User: What is the target, and where does the binder sit on it?

Reply: It is a sigma factor from Streptosporangiaceae, possibly just one domain of the protein. The binder, a nanobody, sits against a helical surface where methionine and leucine side chains are bordered by polar and charged ones.

User: The target sequence is: MDPNDSFREFMAVHQQSLMRTAYLLTGDAHLAEDLLQSVLLKVLGRWPKLADVTSPQAYARKALVNQYIS

The starting nanobody is: QVQLQESGGGLVQAGGSLRLSCAASGRTDAIKMLGWFRKAPGKEREFVAAITLSSGKTYYADSVKGRFAFSRDNAKNTVYLQMNSLKPEDTAVYYCVALVVQYTDSPSRKSDPYWGQGTQVTVSS

In silico complex, binder last:
């Protein structure tokens, strides 16, 4: 699968769940969007490796928490 | 539906500076983030810097913090990466990326990345 196509599929399946996590962390829709956007770009950068792992959504969720703490 | 054109790469000695440009065209109103990645031979693609267009907040990889600065010119749909104190380790092809993010419940709308063709930065020791 083309890496761009698999990233699009990942986003289609997981974007809403990741946004809910970002909202739970930040308590604010605008802050949640900013947090998620920054994490999605990091996921995109690692996507060649992440596309083949068991749970790339787990990586993304962990990145949300880590980015929020920073 | 977003096109990105990078420019500003070149050859520079260690300690020098370059400014990269990324001009966006097409459906630029849908872009939520703009960023820079780099790819060196034998290495994986690496995040460099990004800006969220809604808040203007910038993010940098630890390896470039304090040396690289992101800026934008909204009137020209152009973002810049000022690269100072360059090191041989910064040698790479630098790619601009635009991320369109759709937060709707509609399955027909998807978040997509769009990539430029890259600009070579070479830092000699």
């Amino acid at each position: 699968m083309d890496p761009n196509d698999s990233f699009r599929e990942f986003m289609a399946v997981h974007q809403q769940s990741l946004m809910r996590t970002a909202y739970l962390l930040t308590g604010d829709a605008h802050l949640a969007e900013d947090l998620l956007q920054s994490v999605l770009l990091k996921v995109l950068g690692r996507w060649p490796k992440l596309a083949d792992v068991t749970s790339p959504q787990a990586y993304a969720r962990k990145a949300l928490v880590n980015q929020y703490i920073s | 539906q977003v096109q990105l054109q990078e420019s500003g790469g070149g050859l520079v000695q260690a300690g020098g500076s370059l400014r990269l440009s990324c001009a966006a065209s097409g459906r630029t109103d849908a872009i939520k983030m703009l960023g820079w990645f780099r790819k060196a031979p034998g290495k994986e693609r690496e995040f460099v810097a990004a800006i969220t267009l809604s808040s203007g907040k910038t993010y940098y990889a630890d390896s470039v913090k304090g040396r690289f600065a992101f800026s934008r010119d909204n009137a020209k749909n152009t973002v810049y990466l000022q690269m100072n104190s360059l090191k041989p380790e910064d040698t790479a092809v630098y790619y601009c990326v635009a991320l369109v993010v759709q937060y709707t419940d509609s399955p027909s709308r998807k978040s997509d990345p769009y990539w430029g063709q890259g600009t070579q930065v070479t830092v000699s020791s």

How should I read the comparisons?

Reply: Every structure and outcome here comes from computation, not experiment. Each design is built on the working design, the best so far, and compared with it. Numbering runs sequentially along each chain, not by an antibody scheme. Edits are always in the binder, and target residues are labelled as such.

User: Rank Tyr59Asn with Ser111Asn against the start. Tyr59 in CDR2 rests on target Ser38, while Ser111 in CDR3 touches target Met11 and hydrogen-bonds to target Gln15.

Reply: The start is predicted to bind more strongly and stays the working design. The variant cannot be placed reliably, so its contacts are unknown and neither edit can be singled out.

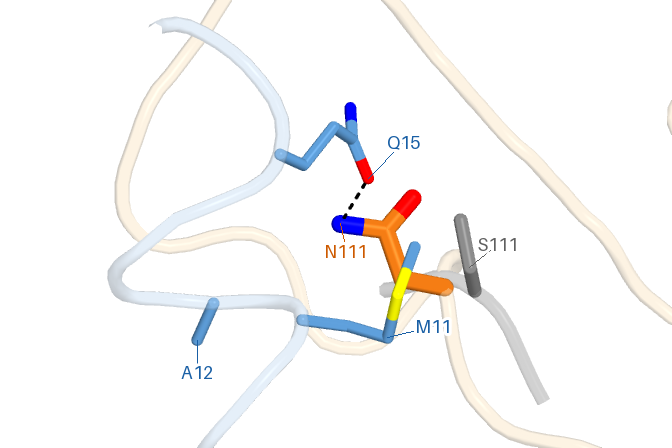
Ser111Asn near target Met11 and Gln15, with the old side chain gray, the new one orange and target residues blue. These views use one predicted model apiece and draw its polar contacts as dashes; the text counts only contacts that most of the models share.

User: Does Ala50Met with Ser55Trp retain less affinity? Both are in CDR2, where Ala50 touches target Leu41 and Ser55 hydrogen-bonds to target Asp34.

Reply: Yes, it is predicted to retain less, and no dependable binding arrangement emerges. Two bulky replacements for small residues may crowd the interface.

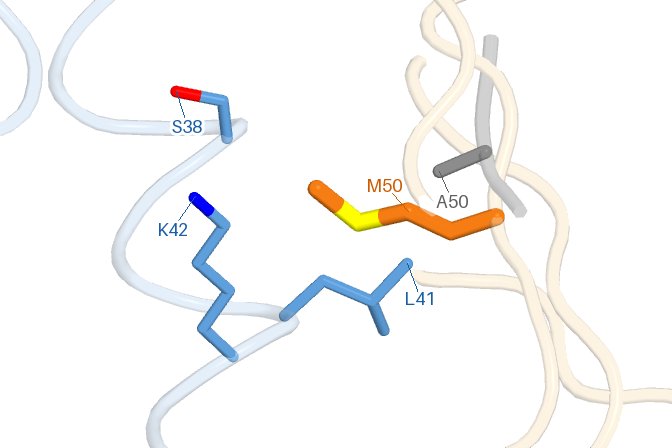
Ala50Met beside target Ser38, Leu41 and Lys42.

User: Evaluate Val101Leu: better, worse or equivalent? This CDR3 valine lies against target Leu40.

Reply: Equivalent in the prediction, so it is not kept. Leucine still touches target Leu40 and reaches target Gln37, but Phe47 loses target Leu41 and Tyr103 loses target Glu33. The changes may cancel.

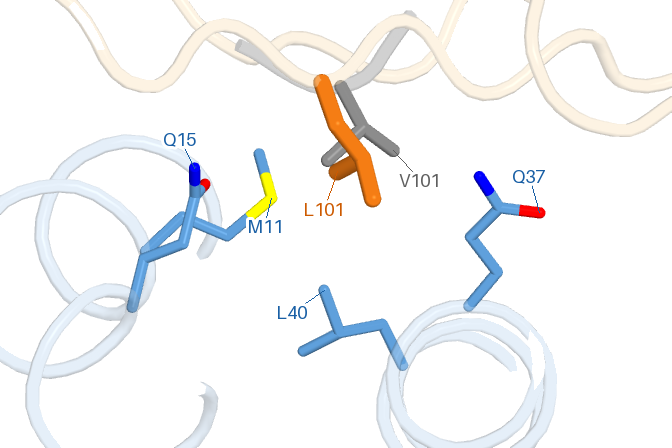
Val101Leu with target Gln37 and Leu40.

User: How does Ser54Phe with Val97Ile rank? Ser54 in CDR2 hydrogen-bonds to target Asp34, and Val97 in CDR3 grazes target Leu41 and Leu44.

Reply: Predicted binding is about level, so the start stays. Phe54 lies against target His30 and Asp34, and Ile97 against target Leu41. The binder shifts, gaining other hydrogen bonds to target Asp34 but losing those from Arg45 and Gln102, apparently an even trade.

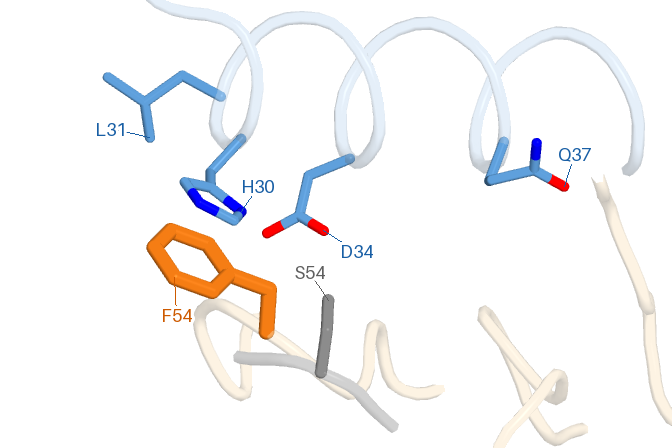
Ser54Phe beside target His30 and Asp34.

User: Does Ser55Arg, replacing a hydroxyl bonded to target Asp34, cost affinity?

Reply: No, predicted affinity is about the same, and the edit is not adopted. Arginine forms a salt bridge with target Asp34 and touches target His30. One polar link seems to substitute for another.

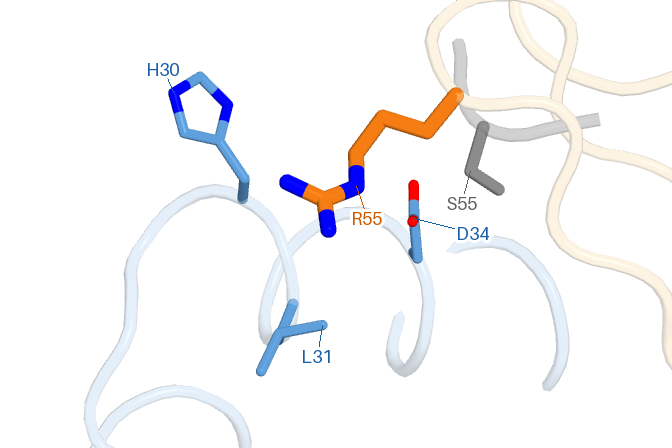
Ser55Arg with target His30, Leu31 and Asp34.

User: Evaluate Ser55Asp with Tyr103Gly. Ser55 bonds to target Asp34, while Tyr103 in CDR3 contacts target Met19 and Glu33 and hydrogen-bonds to target Gln37.

Reply: A worse binder by prediction, with no trustworthy placement. Aspartate may repel target Asp34, and glycine removes the ring and may loosen the loop. Either could be responsible.

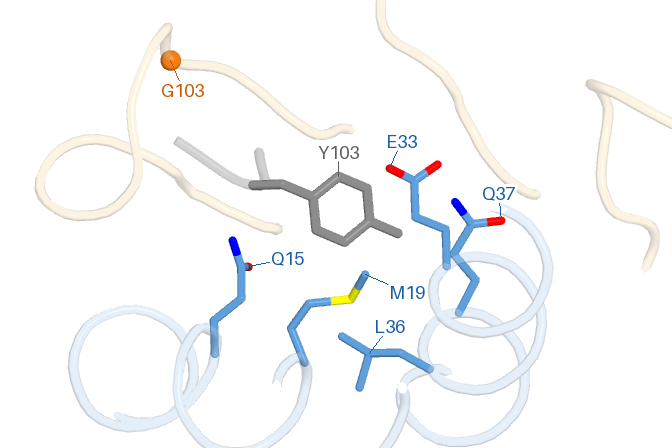
Tyr103Gly laid onto the earlier design's pose, with target Met19, Glu33 and Gln37.

User: Rank Tyr103Val with Ser111Pro. They replace that same tyrosine and the serine touching target Met11 and Gln15.

Reply: The working design is expected to bind more strongly, and the variant's position is uncertain. Valine lacks tyrosine's reach and hydroxyl, while proline may bend CDR3 unfavorably.

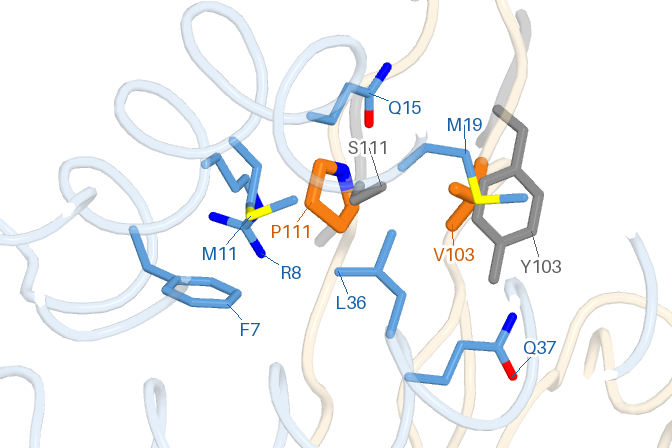
Tyr103Val and Ser111Pro with target Met11, Gln15, Met19 and Gln37.

User: Does Thr52Arg retain less affinity? This CDR2 threonine only brushes target Asp34 and Gln37.

Reply: Yes, it is computed to retain less, with no well-defined complex. Despite the nearby negative charge, there may be too little room here for arginine.

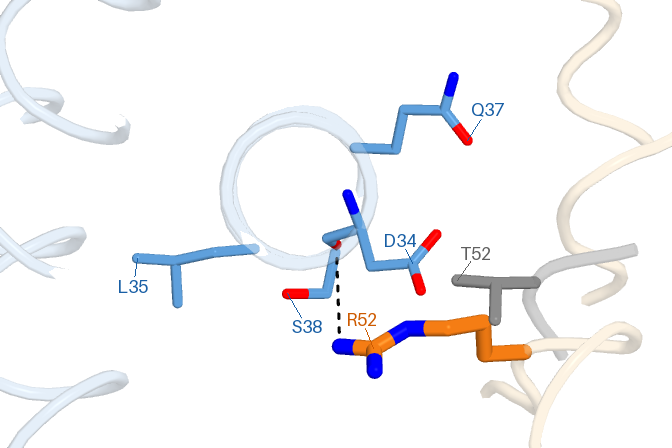
Thr52Arg near target Asp34, Gln37 and Ser38.

User: Evaluate Lys32Tyr in CDR1, where lysine makes only glancing contact with target Gln37.

Reply: Equivalent as modelled, so lysine stays. Tyrosine lies against target Glu33, Asp34 and Gln37 and hydrogen-bonds to that aspartate. Ser54 and Ser55 lose their own bonds to it, so the new contacts probably just replace old ones.

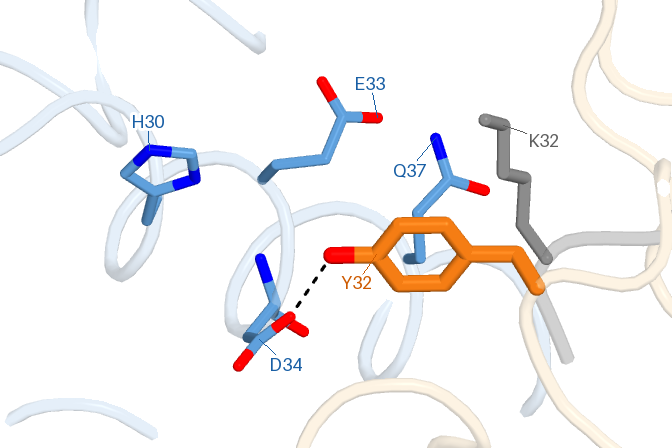
Lys32Tyr with target Glu33, Asp34 and Gln37.

User: Rank Tyr59Arg with Asp105Ser. Tyr59 rests on target Ser38, and Asp105 in CDR3 hardly reaches target Gln16.

Reply: The working design has the stronger predicted binding, and the variant finds no convincing fit. Both designs lacking Tyr59 fare worse, hinting that its ring matters, though each carries a second edit.

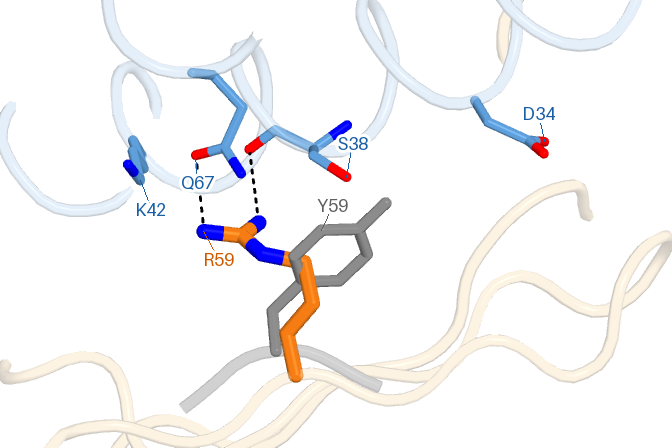
Tyr59Arg near target Ser38, Lys42 and Gln67.

User: Does Met33Trp with Ala50Val lose affinity? Met33 in CDR1 lies across target Gln37, Ser38 and Leu41, and Ala50 touches the same leucine.

Reply: Yes, predicted affinity falls, and the binding geometry is unresolved. Enlarging two residues that meet one leucine may overfill the space.

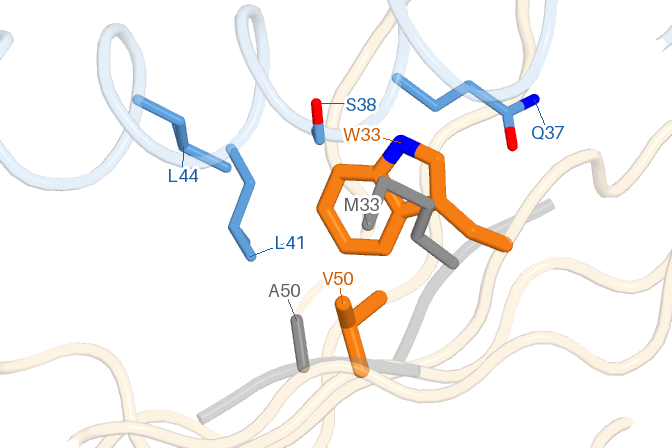
Met33Trp and Ala50Val with target Gln37, Ser38 and Leu41.

User: Evaluate Ser55Asn with Asp112Val. Ser55 bonds to target Asp34, and Asp112 in CDR3 forms a salt bridge with target Arg8.

Reply: It is predicted to be a worse binder, with no reliable contacts to inspect. Valine cannot make the salt bridge, but the asparagine may also contribute.

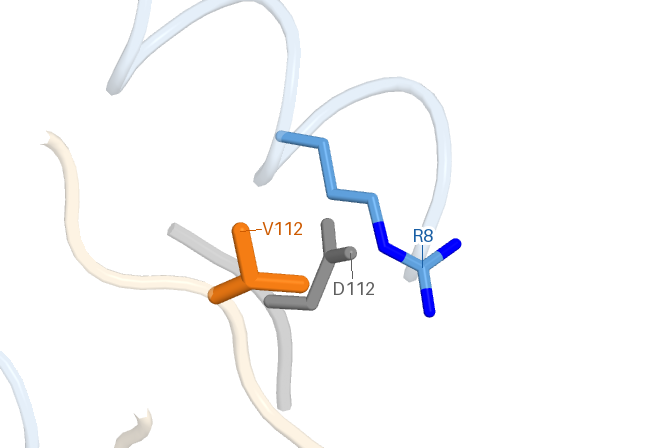
Asp112Val beside target Arg8.

User: Rank Ser111Tyr against the working design, still the start. The serine touches target Met11 and hydrogen-bonds to target Gln15.

Reply: The variant is predicted to bind more strongly and becomes the working design. Tyrosine gives up the hydrogen bond but lies against target Met11, Gln15 and Leu40, while Val101 leaves that leucine. The ring probably covers a largely nonpolar patch that serine, asparagine and proline are too small to span.

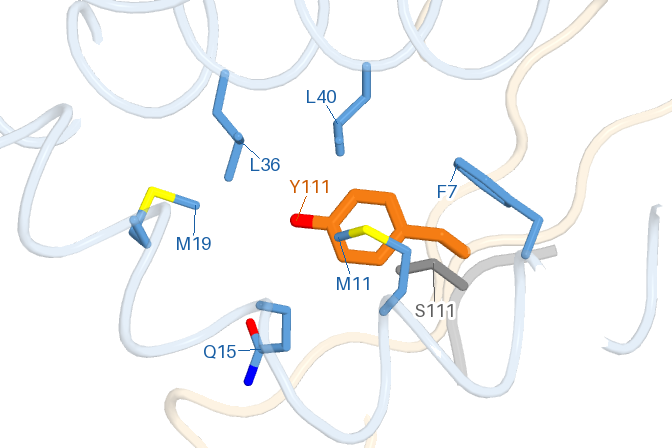
Ser111Tyr with target Met11, Gln15 and Leu40.

User: Does Lys110Tyr with Pro113Leu retain less affinity? In CDR3, Lys110 has no lasting target contact, while Pro113 now touches target Asn4, Phe7, Arg8 and Leu44.

Reply: No, it is predicted to hold more, and both edits carry forward. Leu113 contacts target Phe7, Met11 and Leu44, and its backbone hydrogen-bonds to target Arg8. Tyr111 also gains a bond to target Gln37. Tyr110 makes no stable contact, so leucine's nonpolar reach and freer backbone are the likelier explanation, though neither edit is tested alone.

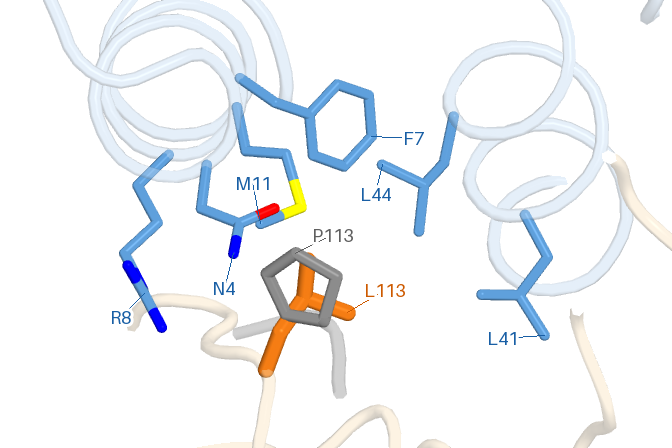
Pro113Leu with target Phe7, Arg8, Met11 and Leu44.

User: Evaluate Ile31Arg with Thr52Ser. Ile31 in CDR1 has no consistent target contact, and Thr52 now rests on target Asp34.

Reply: A better binder by prediction, so both join the working design. Ser52 hydrogen-bonds to target Asp34, while Arg31 only skims target His30. The Met33 backbone gains a bond to target Gln37 as Tyr111 loses its own, and Asp112 loses its salt bridge. A smaller residue at 52 may aim its hydroxyl better, and Arg31 may suit the acidic surroundings, but their shares cannot be separated.

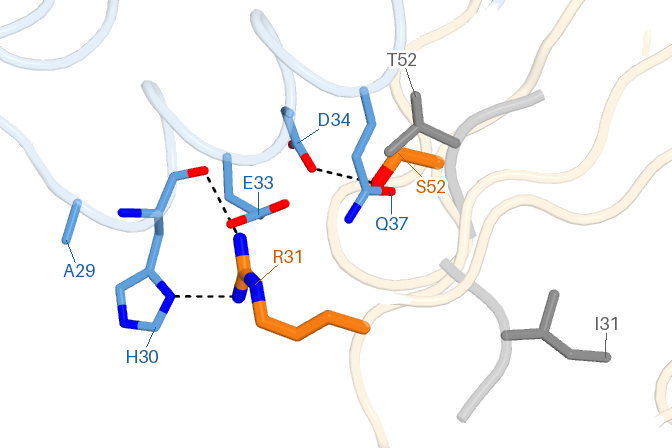
Thr52Ser and Ile31Arg with target His30, Glu33 and Asp34.

User: Rank Ser55Val with Leu113Val. Ser55 bonds to target Asp34, while Leu113 touches target Leu44 and bonds through its backbone to target Arg8.

Reply: The working design is predicted to bind far more strongly and stays. Val55 has no hydroxyl and scarcely meets target Asp34. Val113 keeps the backbone bond but no longer reaches target Leu44. Weakening both ends of the interface together may explain the large drop.

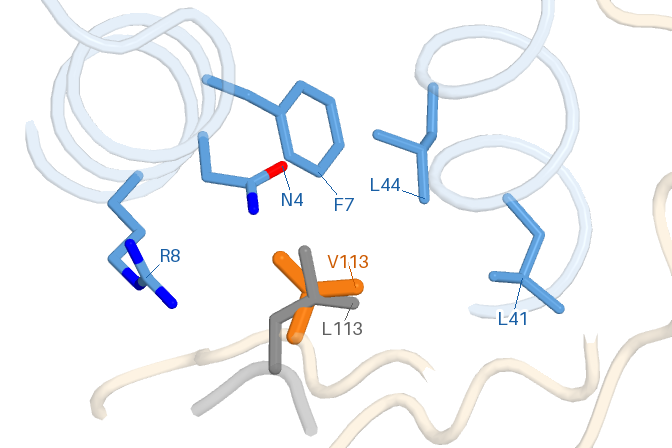
Leu113Val near target Phe7, Arg8 and Leu44.

User: Does Lys32Ser retain less affinity? The lysine still just grazes target Gln37.

Reply: No, it is predicted to hold more and becomes the working design. Serine also only grazes target Gln37, so its own contacts do not explain the gain. The neighboring Arg31 backbone gains a hydrogen bond to that glutamine, suggesting that a small residue lets CDR1 settle in a way lysine and tyrosine do not.

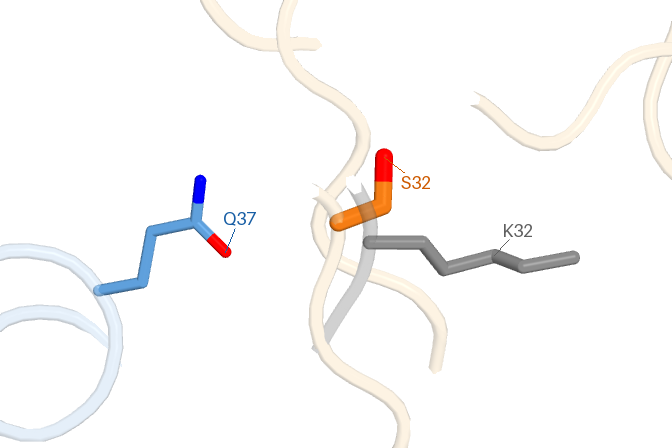
Lys32Ser beside target Gln37.

User: Which design is best overall?

Reply: The one carrying Ile31Arg, Lys32Ser, Thr52Ser, Lys110Tyr, Ser111Tyr and Pro113Leu. It is predicted to bind far better than the start, and its interface is modelled with confidence.

Its sequence is: QVQLQESGGGLVQAGGSLRLSCAASGRTDARSMLGWFRKAPGKEREFVAAISLSSGKTYYADSVKGRFAFSRDNAKNTVYLQMNSLKPEDTAVYYCVALVVQYTDSPSRYYDLYWGQGTQVTVSS

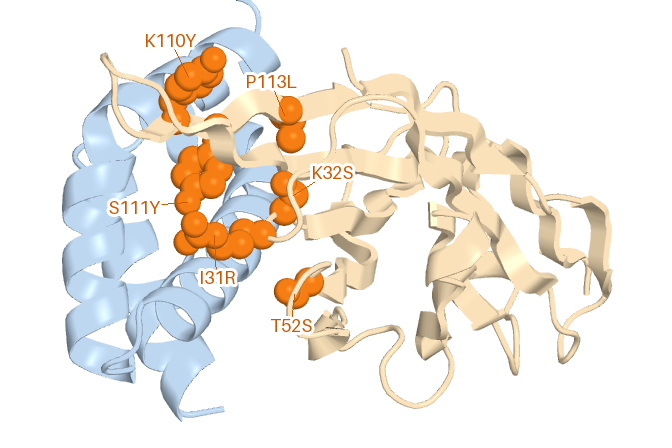
The whole final complex, with the target pale blue, the binder pale orange and side chains that differ from the start as orange spheres.

User: What does this target want from a binder?

Reply: The predictions favor broad nonpolar coverage of its helices. A tyrosine at 111 spans target Met11, Leu36 and Leu40 and hydrogen-bonds to target Glu33. Met33, Leu99 and framework Phe37 and Phe47 gather around target Leu41, while Leu113 and framework Trp115 cover target Leu44. Tyr59 rests on target Ser38 and Gln67.

Around that core, they favor well-placed polar groups. Small hydroxyl side chains at 52 and 55 bond to target Asp34. With serine at 32, the backbones of Arg31 and Met33 bond to target Gln37. Arg109 pairs with target Glu33 and bonds to target Gln15. The evidence is cleanest for Ser111Tyr and Lys32Ser, each of which helps as a single edit.

The predictions disfavor arginine at 52. Less certainly, because these edits come in pairs, they disfavor added bulk at 33 and 50, replacing Tyr59 or Tyr103, and especially valines at both 55 and 113. New contacts that merely displace existing ones tend to bring no predicted gain.